Scientist: A histidine, sharing its strand with a threonine and a lysine, marks this site on RNA 2',3'-cyclic phosphodiesterase from Oceanobacillus. The target sequence is: MSHYFIGIQVKPELAKQLSEWQINLKNQLPYKQWASRPDFHITLVFLGDVDEKLLHALQSKLSSATAAYSVFDIKRTALGTFGNQQQPRVLWMGIENNPILNQLQKQVVQICESIGYNREKRAYTSHITIAKKWANHDNFLTEKIWNDILDNTPDLDDIFKVDAIHLYKVHPASNPKYEIVQSFPLS

The starting minibinder, of 68 residues, is: DPSEPVYYLAPLKNGNYAAVMEYNGTKYELQELTPEEAADPAIFNKIVQIQKEEDLSDFDILEDSDLQ

Computed backbone of the complex, before any changes:
């Protein structure tokens, strides 16, 4: 069985900047997994296991939906975390709330429901995962470490263009992990 | 209700445990636990509560080959 998600690829300029920043972050934060440069993305919908017979219908509906959207800009914000505050499972870069992005995400959810996906009940928080799985049981994310990381944030591109969404296939044992199997351009 | 997540502990082949959320036919690894951690229900309950803030795409997917 193959796992899929629908997402936005991070543009090469920001992906390069994030990848370079990870070199310094690795010295301070004991995560087991650091996103590869080609793998940086913003998830719209995570599907998990998808019957390949349904992929054609999904791809057709995504193509029709995205043709109705103009290219638009989104803005990154700042580092955040999910999980335990002292050993957070996920380190991410935030995305500023954007009405067009929210509308697109909701429409993609509706398309996925039409092929049998049950709607996720937790709130959607757009983000770019940088690292996950805190590795060192005896280490903690202290306020001092966090403030030092924030004070030393490099100059990163703020804004990037959304000109396509993608259907990704997950290869858990690979690096990079994610294969774009189809792209759906905006207009 | 099949639209609700199901939470449980599962033994892993490496001798640890996974806190699992099963949802839409997919098993998500919320966290890997040592046997000592798995024996403490308060740890499992805290993991389940905290995961509500996380995105599904940030969890690893467990395959049957990972489980004992």
């Amino acid at each position: 069985m193959s796992h899929y998600f629908i997402g936005i690829q991070v543009k090469p300029e920001l992906a390069k900047q994030l990848s370079e920043w990870q070199i310094n972050l690795k010295n301070q934060l004991p995560y087991k997994q650091w996103a590869s440069r080609p793998d940086f993305h913003i998830t719209l919908v995570f599907l998990g296991d998808v019957d390949e017979k349904l992929l054609h219908a999904l791809q057709s509906k995504l193509s029709s939906a995205t043709a109705a959207y103009s290219v638009f800009d989104i803005k990154r914000t700042a580092l955040g975390t999910f999980g335990n505050q002292q050993q957070p499972r996920v380190l991410w870069m935030g995305i500023e709330n954007n009405p067009i992005l929210n509308q697109l995400q909701k429409q993609v959810v509706q398309i996925c429901e039409s092929i049998g996906y049950n709607r996720e009940k937790r709130a959607y928080t757009s983000h770019i995962t940088i690292a996950k799985k805190w590795a060192n049981h005896d280490n903690f994310l202290t306020e001092k470490i966090w403030n030092d990381i924030l004070d030393n944030t490099p100059d990163l591109d703020d804004i990037f263009k959304v000109d396509a969404i993608h259907l990704y296939k997950v290869h858990p044992a690979s690096n990079p992990k994610y294969e774009i199997v189809q792209s759906f351009p905006l207009s | 209700d099949p639209s609700e997540p199901v939470y449980y502990l599962a033994p892993l082949k490496n001798g640890n445990y996974a806190a699992v959320m099963e949802y839409n036919g997919t098993k998500y690894e919320l966290q890997e636990l040592t046997p000592e951690e798995a024996a403490d229900p308060a740890i499992f309950n805290k993991i389940v509560q905290i995961q509500k803030e996380e995105d599904l795409s940030d969890f690893d997917i467990l395959e049957d080959s990972d489980l004992q």

Colleague: That histidine is the target's His127. All structures here are modelled, and the binding effects are computed from them rather than measured. Each candidate edits the best binder so far, the parent, and is compared with it.

Scientist: What does E4R+E54N+I61T do?

Colleague: The predicted effect is negative. In the binder's loops, Glu4 and Glu54 give up salt bridges to target Lys121 and Arg89, while Thr61 hydrogen-bonds to target His3 but leaves Phe46. Removing acids beside basic residues may be costly.

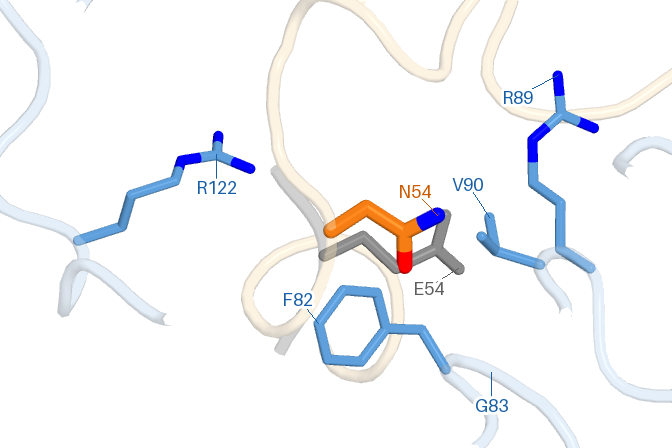
E54N near target Phe82, Arg89 and Arg122, with the old side chain gray, the new one orange and target residues blue. Only one of the repeated predictions is pictured each time, with dashes for its possible hydrogen bonds; a bond that most other predictions lack is treated as absent in the text.

Scientist: And E53D+D58T+D60E?

Colleague: This candidate is expected to be a weaker binder. The binder's loop residue Asp58 hydrogen-bonds to target His127 and Thr129; threonine loses both, which may outweigh its new contacts with Phe82 and Arg89. Binder Glu60 shifts a salt bridge from target Lys133 to Lys177, and position 53 stays peripheral.

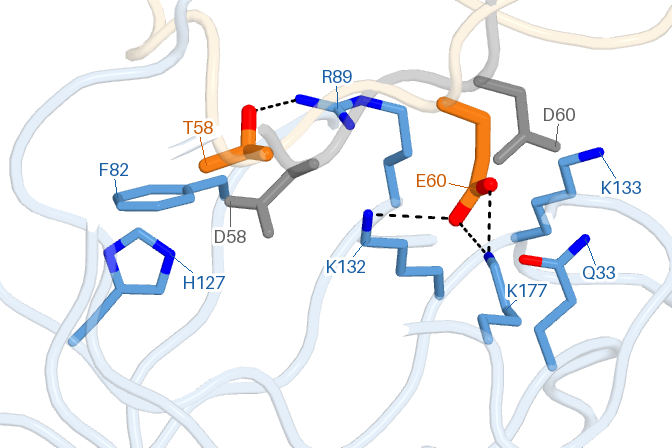
D58T and D60E with target Arg89, His127, Lys133 and Lys177.

Scientist: What about N24D+L56A+D58H?

Colleague: It is far less likely to bind, by the model. No reliable pose emerges, so its contacts are unknown. In the parent, Asn24 hydrogen-bonds to target Asn118, Leu56 rests on target Phe46 and Glu120, and Asp58 engages target His127. Any of these loop edits could be responsible.

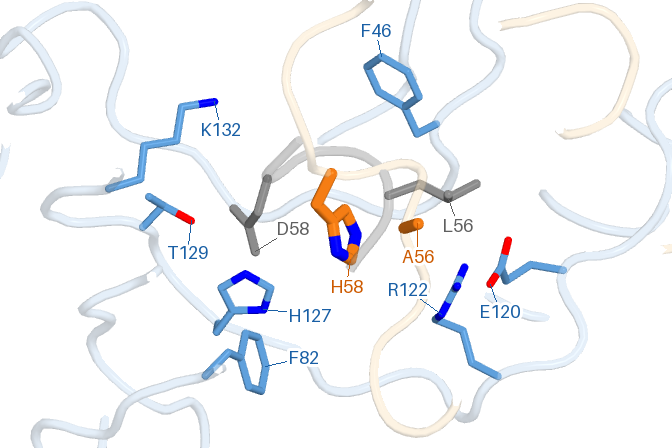
D58H and L56A laid onto the parent's pose, near target Phe46, Glu120 and His127.

Scientist: What happens with Y23F?

Colleague: The predicted effect is positive, and this becomes the parent. On the binder's second strand, Tyr23 hydrogen-bonds to the target backbone at Asn118 and Arg119. Without the hydroxyl, the ring lies against those residues and Glu120, suggesting that this target loop suits packing better than those bonds.

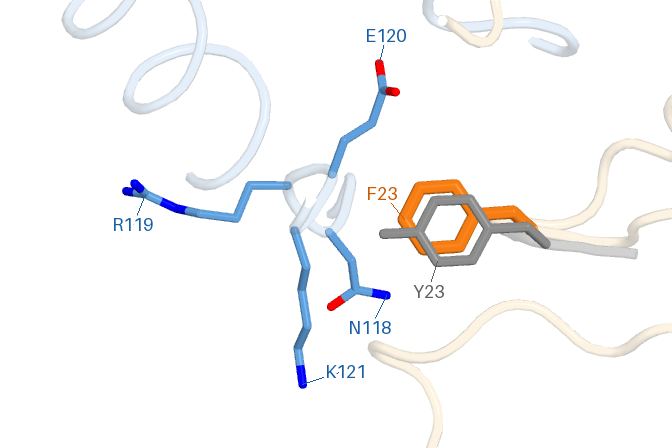
Y23F beside target Asn118, Arg119 and Glu120.

Scientist: How does F23R+L30Y+L56I fare?

Colleague: It is expected to be a much weaker binder. Binder Arg23 trades the ring's packing for a salt bridge to target Glu120, and Ile56 keeps target Phe46 but loses Glu120. Binder Tyr30 gains contact with target Arg89, apparently too little to compensate.

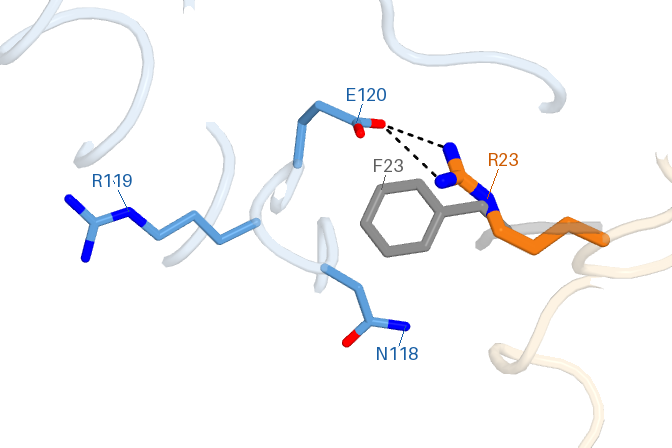
F23R beside target Asn118, Arg119 and Glu120.

Scientist: And F23M+L56A+F59N?

Colleague: The predicted effect is strongly negative, and the binder cannot be placed with confidence. The parent's Phe23, Leu56 and Phe59 cover target residues including Asn118, Phe46 and Arg89, respectively. Losing so much nonpolar surface together is a plausible cause.

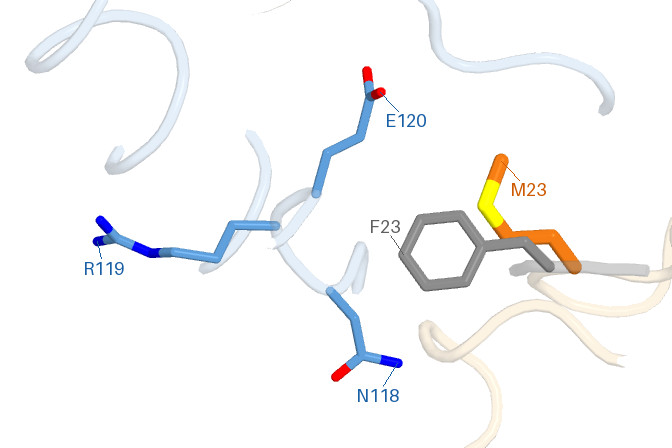
F23M laid onto the parent's pose, by target Asn118, Arg119 and Glu120.

Scientist: What comes of T26H+E53Q+F59Y?

Colleague: By the model, it is less likely to bind. The edited positions hardly explain why: His26, on the binder's third strand, keeps target Gly48 and Asp49, Tyr59 stays on target Arg89, and Gln53 remains marginal. Elsewhere, binder Leu56 and Ser57 slip off target Phe46.

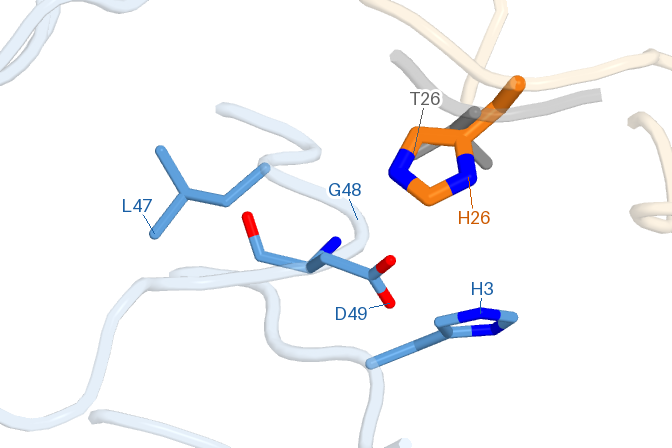
T26H near target Gly48 and Asp49.

Scientist: What about I50D+E53D+E54I?

Colleague: This is expected to be a stronger binder, and all three edits carry forward. Asp50, on the binder's second helix, hydrogen-bonds to target Asn84, and Asp53 reaches target Phe82 and Gly83. Binder Ile54 gives up the salt bridge to target Arg89 but lies against it, Phe82 and Gly83. That patch may suit a nonpolar side chain, though no edit is isolated.

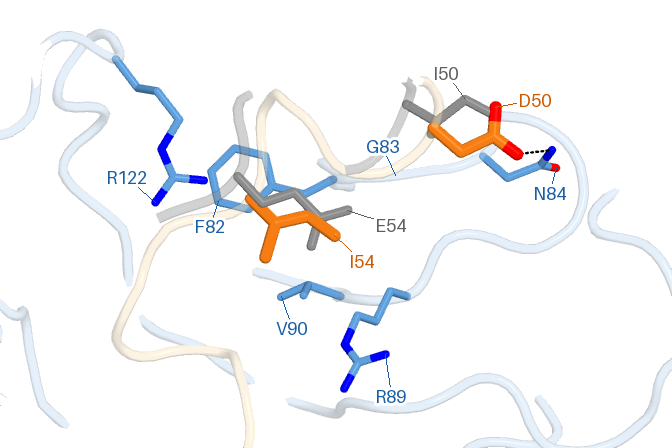
E54I and I50D with target Phe82, Gly83, Asn84 and Arg89.

Scientist: And D55S+S57G+D58E?

Colleague: The model makes it more likely to bind, so it becomes the parent. Binder Glu58 keeps the hydrogen bonds to target His127 and Thr129 and adds a salt bridge to Lys132, plausibly through its longer reach. Binder Ser55 removes a negative charge near target Glu120. Binder Gly57 loses target Thr43 and Phe46, but its backbone bonds to Lys132. The credit belongs to the set.

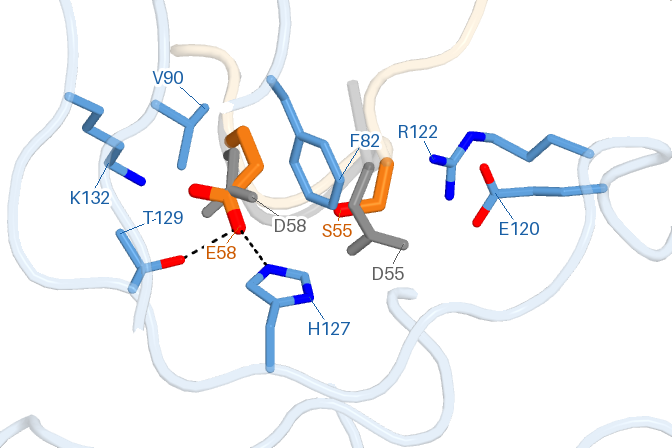
D58E and D55S with target Glu120, His127, Thr129 and Lys132.

Scientist: What does D50E do?

Colleague: The predicted effect is about neutral, and the parent stays. Either acid touches and hydrogen-bonds to target Asn84, so length seems to matter little here.

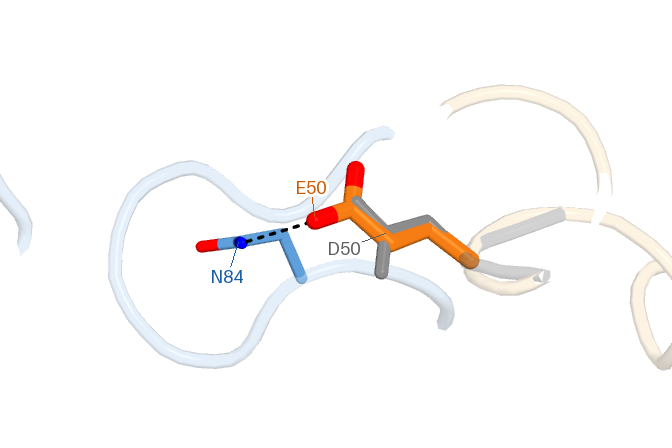
D50E beside target Asn84.

Scientist: How about S3A+F23Y+E58D?

Colleague: A weaker binder is expected. Binder Asp58 still bonds to target His127 and Thr129 but lacks the Lys132 salt bridge. Binder Tyr23 recovers hydrogen bonds to the target backbone, yet reverses an edit that helps on its own. Binder position 3 only grazes the target either way.

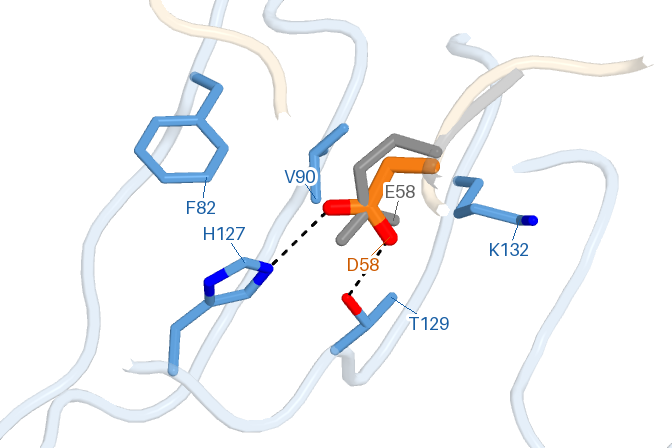
E58D with target His127, Thr129 and Lys132.

Scientist: And P2M+Y28F+G57M?

Colleague: Binding is far less likely, by the model. Binder Met57 adds packing against target Phe5, Thr43, Phe46 and Tyr178, and Phe28 stays on target Phe46. However, binder position 2 loses its backbone bond to target Asn118, and Thr26 leaves target Gly48 and Asp49. Bulk replacing glycine may shift the binder's seating.

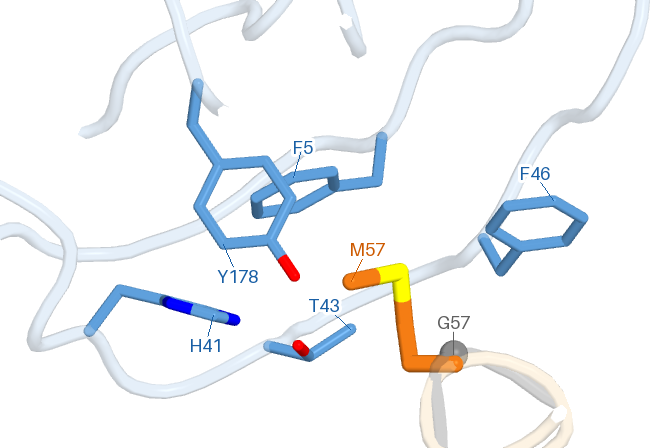
G57M among target Phe5, Thr43, Phe46 and Tyr178.

Scientist: What follows from T26N+D50H+E58Y?

Colleague: A large negative effect is predicted. Binder Tyr58 lies against target Phe82, Val90 and Trp92 and still bonds to His127, but loses Thr129 and Lys132. Binder His50 loses target Asn84, while Asn26 keeps its position's contacts. Aromatic packing seems a poor substitute for the acids' bonds.

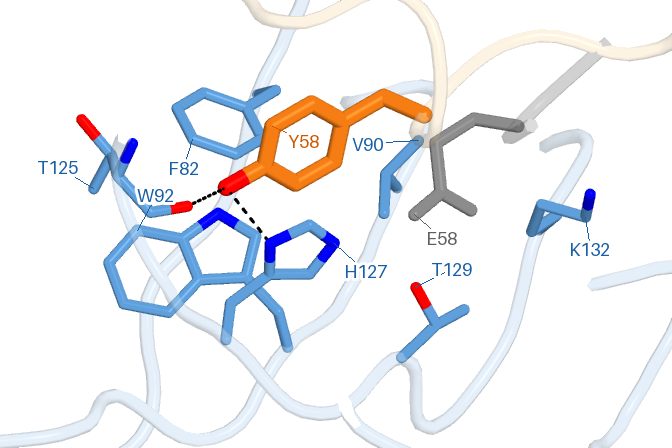
E58Y with target Trp92, His127, Thr129 and Lys132.

Scientist: What about E63K?

Colleague: It is about as likely to bind, by the model, so the parent stands. The binder's loop residue Glu63 hydrogen-bonds to target His3, whereas lysine finds no lasting partner. That bond appears dispensable.

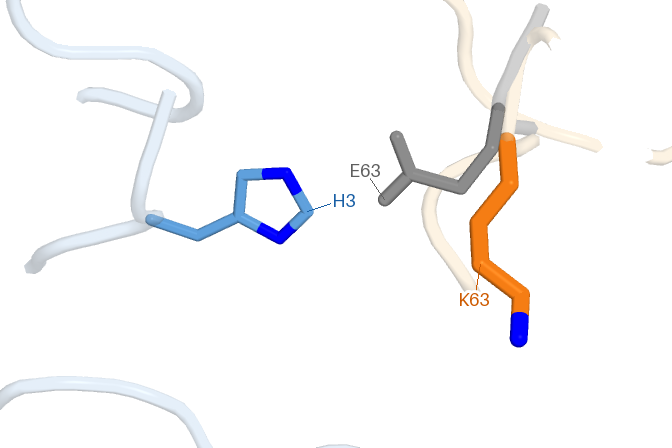
E63K near target His3.

Scientist: And S3N+A42G+S55Q?

Colleague: The predicted effect is negative. Binder Asn3 settles against target Asn118 and Lys121, and Gln55 reaches target Tyr124 and Thr125, but binder Pro2, Asn24 and Thr26 lose contacts. Gly42, off the interface, might loosen the binder's second helix. The contacts leave the cause unclear.

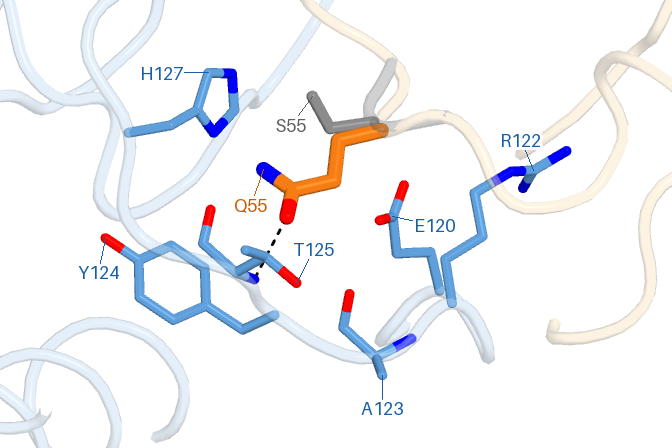
S55Q near target Tyr124, Thr125 and His127.

Scientist: How does F23Y+E29D+D50Y fare?

Colleague: This candidate is expected to bind more weakly. Binder Tyr23 only brushes target Asn118 and Arg119, and Tyr50 touches target Gly83 and Asn84 without the acid's hydrogen bond. Those losses may outweigh a backbone bond from binder Asp29 to target Arg89.

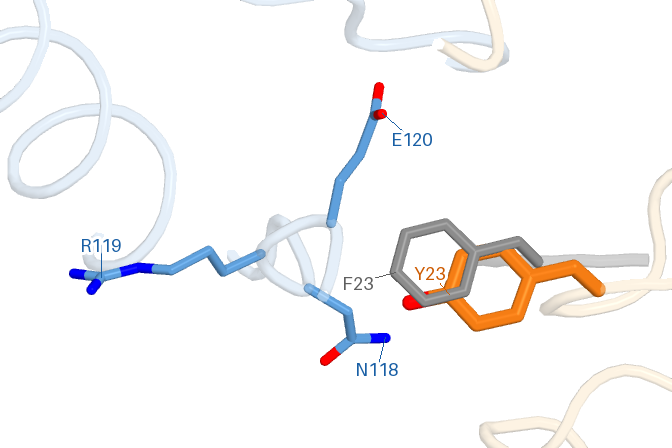
F23Y beside target Asn118, Arg119 and Glu120.

Scientist: And Q31D+I54E+E58D?

Colleague: It is much less likely to bind, by the model. Binder Glu54 loses the packing on target Arg89 without forming a salt bridge, Asp58 again lacks the bridge to target Lys132, and Asp31 scarcely reaches the target. Placing an acid probably matters more than adding negative charge.

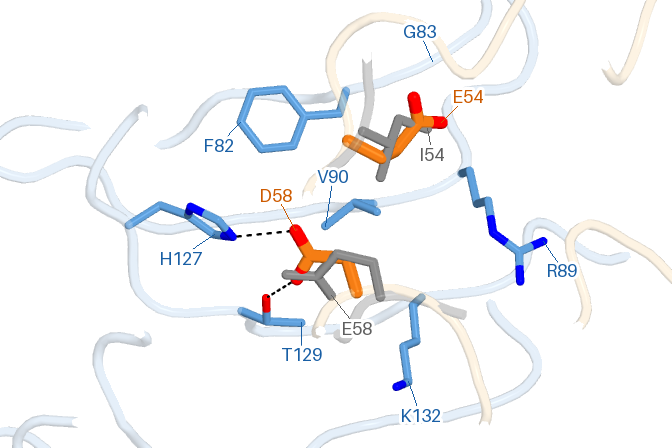
E58D and I54E with target Phe82, Arg89, His127 and Lys132.

Scientist: Which design is best overall?

Colleague: The one carrying Y23F+I50D+E53D+E54I+D55S+S57G+D58E. It is expected to be a far stronger binder than the start, with a confidently modelled interface. Its sequence is: DPSEPVYYLAPLKNGNYAAVMEFNGTKYELQELTPEEAADPAIFNKIVQDQKDISLGEFDILEDSDLQ

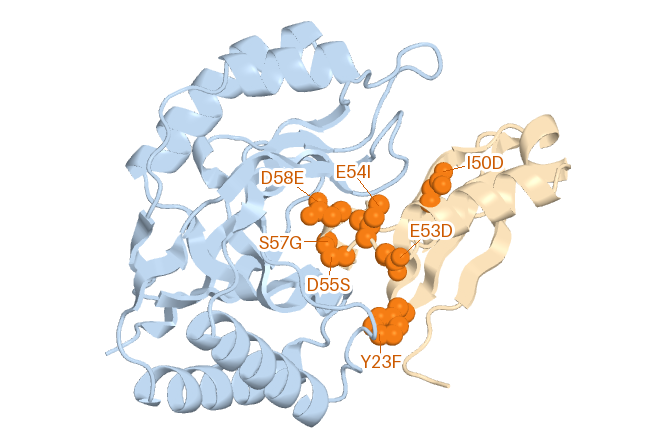
The final complex, target pale blue and binder pale orange, with side chains that differ from the start as orange spheres.

Scientist: So what does this target want from a binder?

Colleague: The predictions favor phenylalanine at binder position 23, against the target's Asn118 to Glu120 loop, the only gain traced to a single edit. From grouped edits, they favor glutamate at 58, reaching target His127, Thr129 and Lys132. Around it, they favor nonpolar side chains: binder Ile54 on target Phe82 and Arg89, binder Phe59 on target Arg89, and binder Leu56 and Ile61 on target Phe46. Either acid at binder position 50 suits target Asn84, and small residues appear preferable at 55 and 57.

The predictions argue against designs that shorten or neutralize the acid at 58, put polar groups at 23, strip the nonpolar side chains or crowd that binder loop, even when new contacts appear.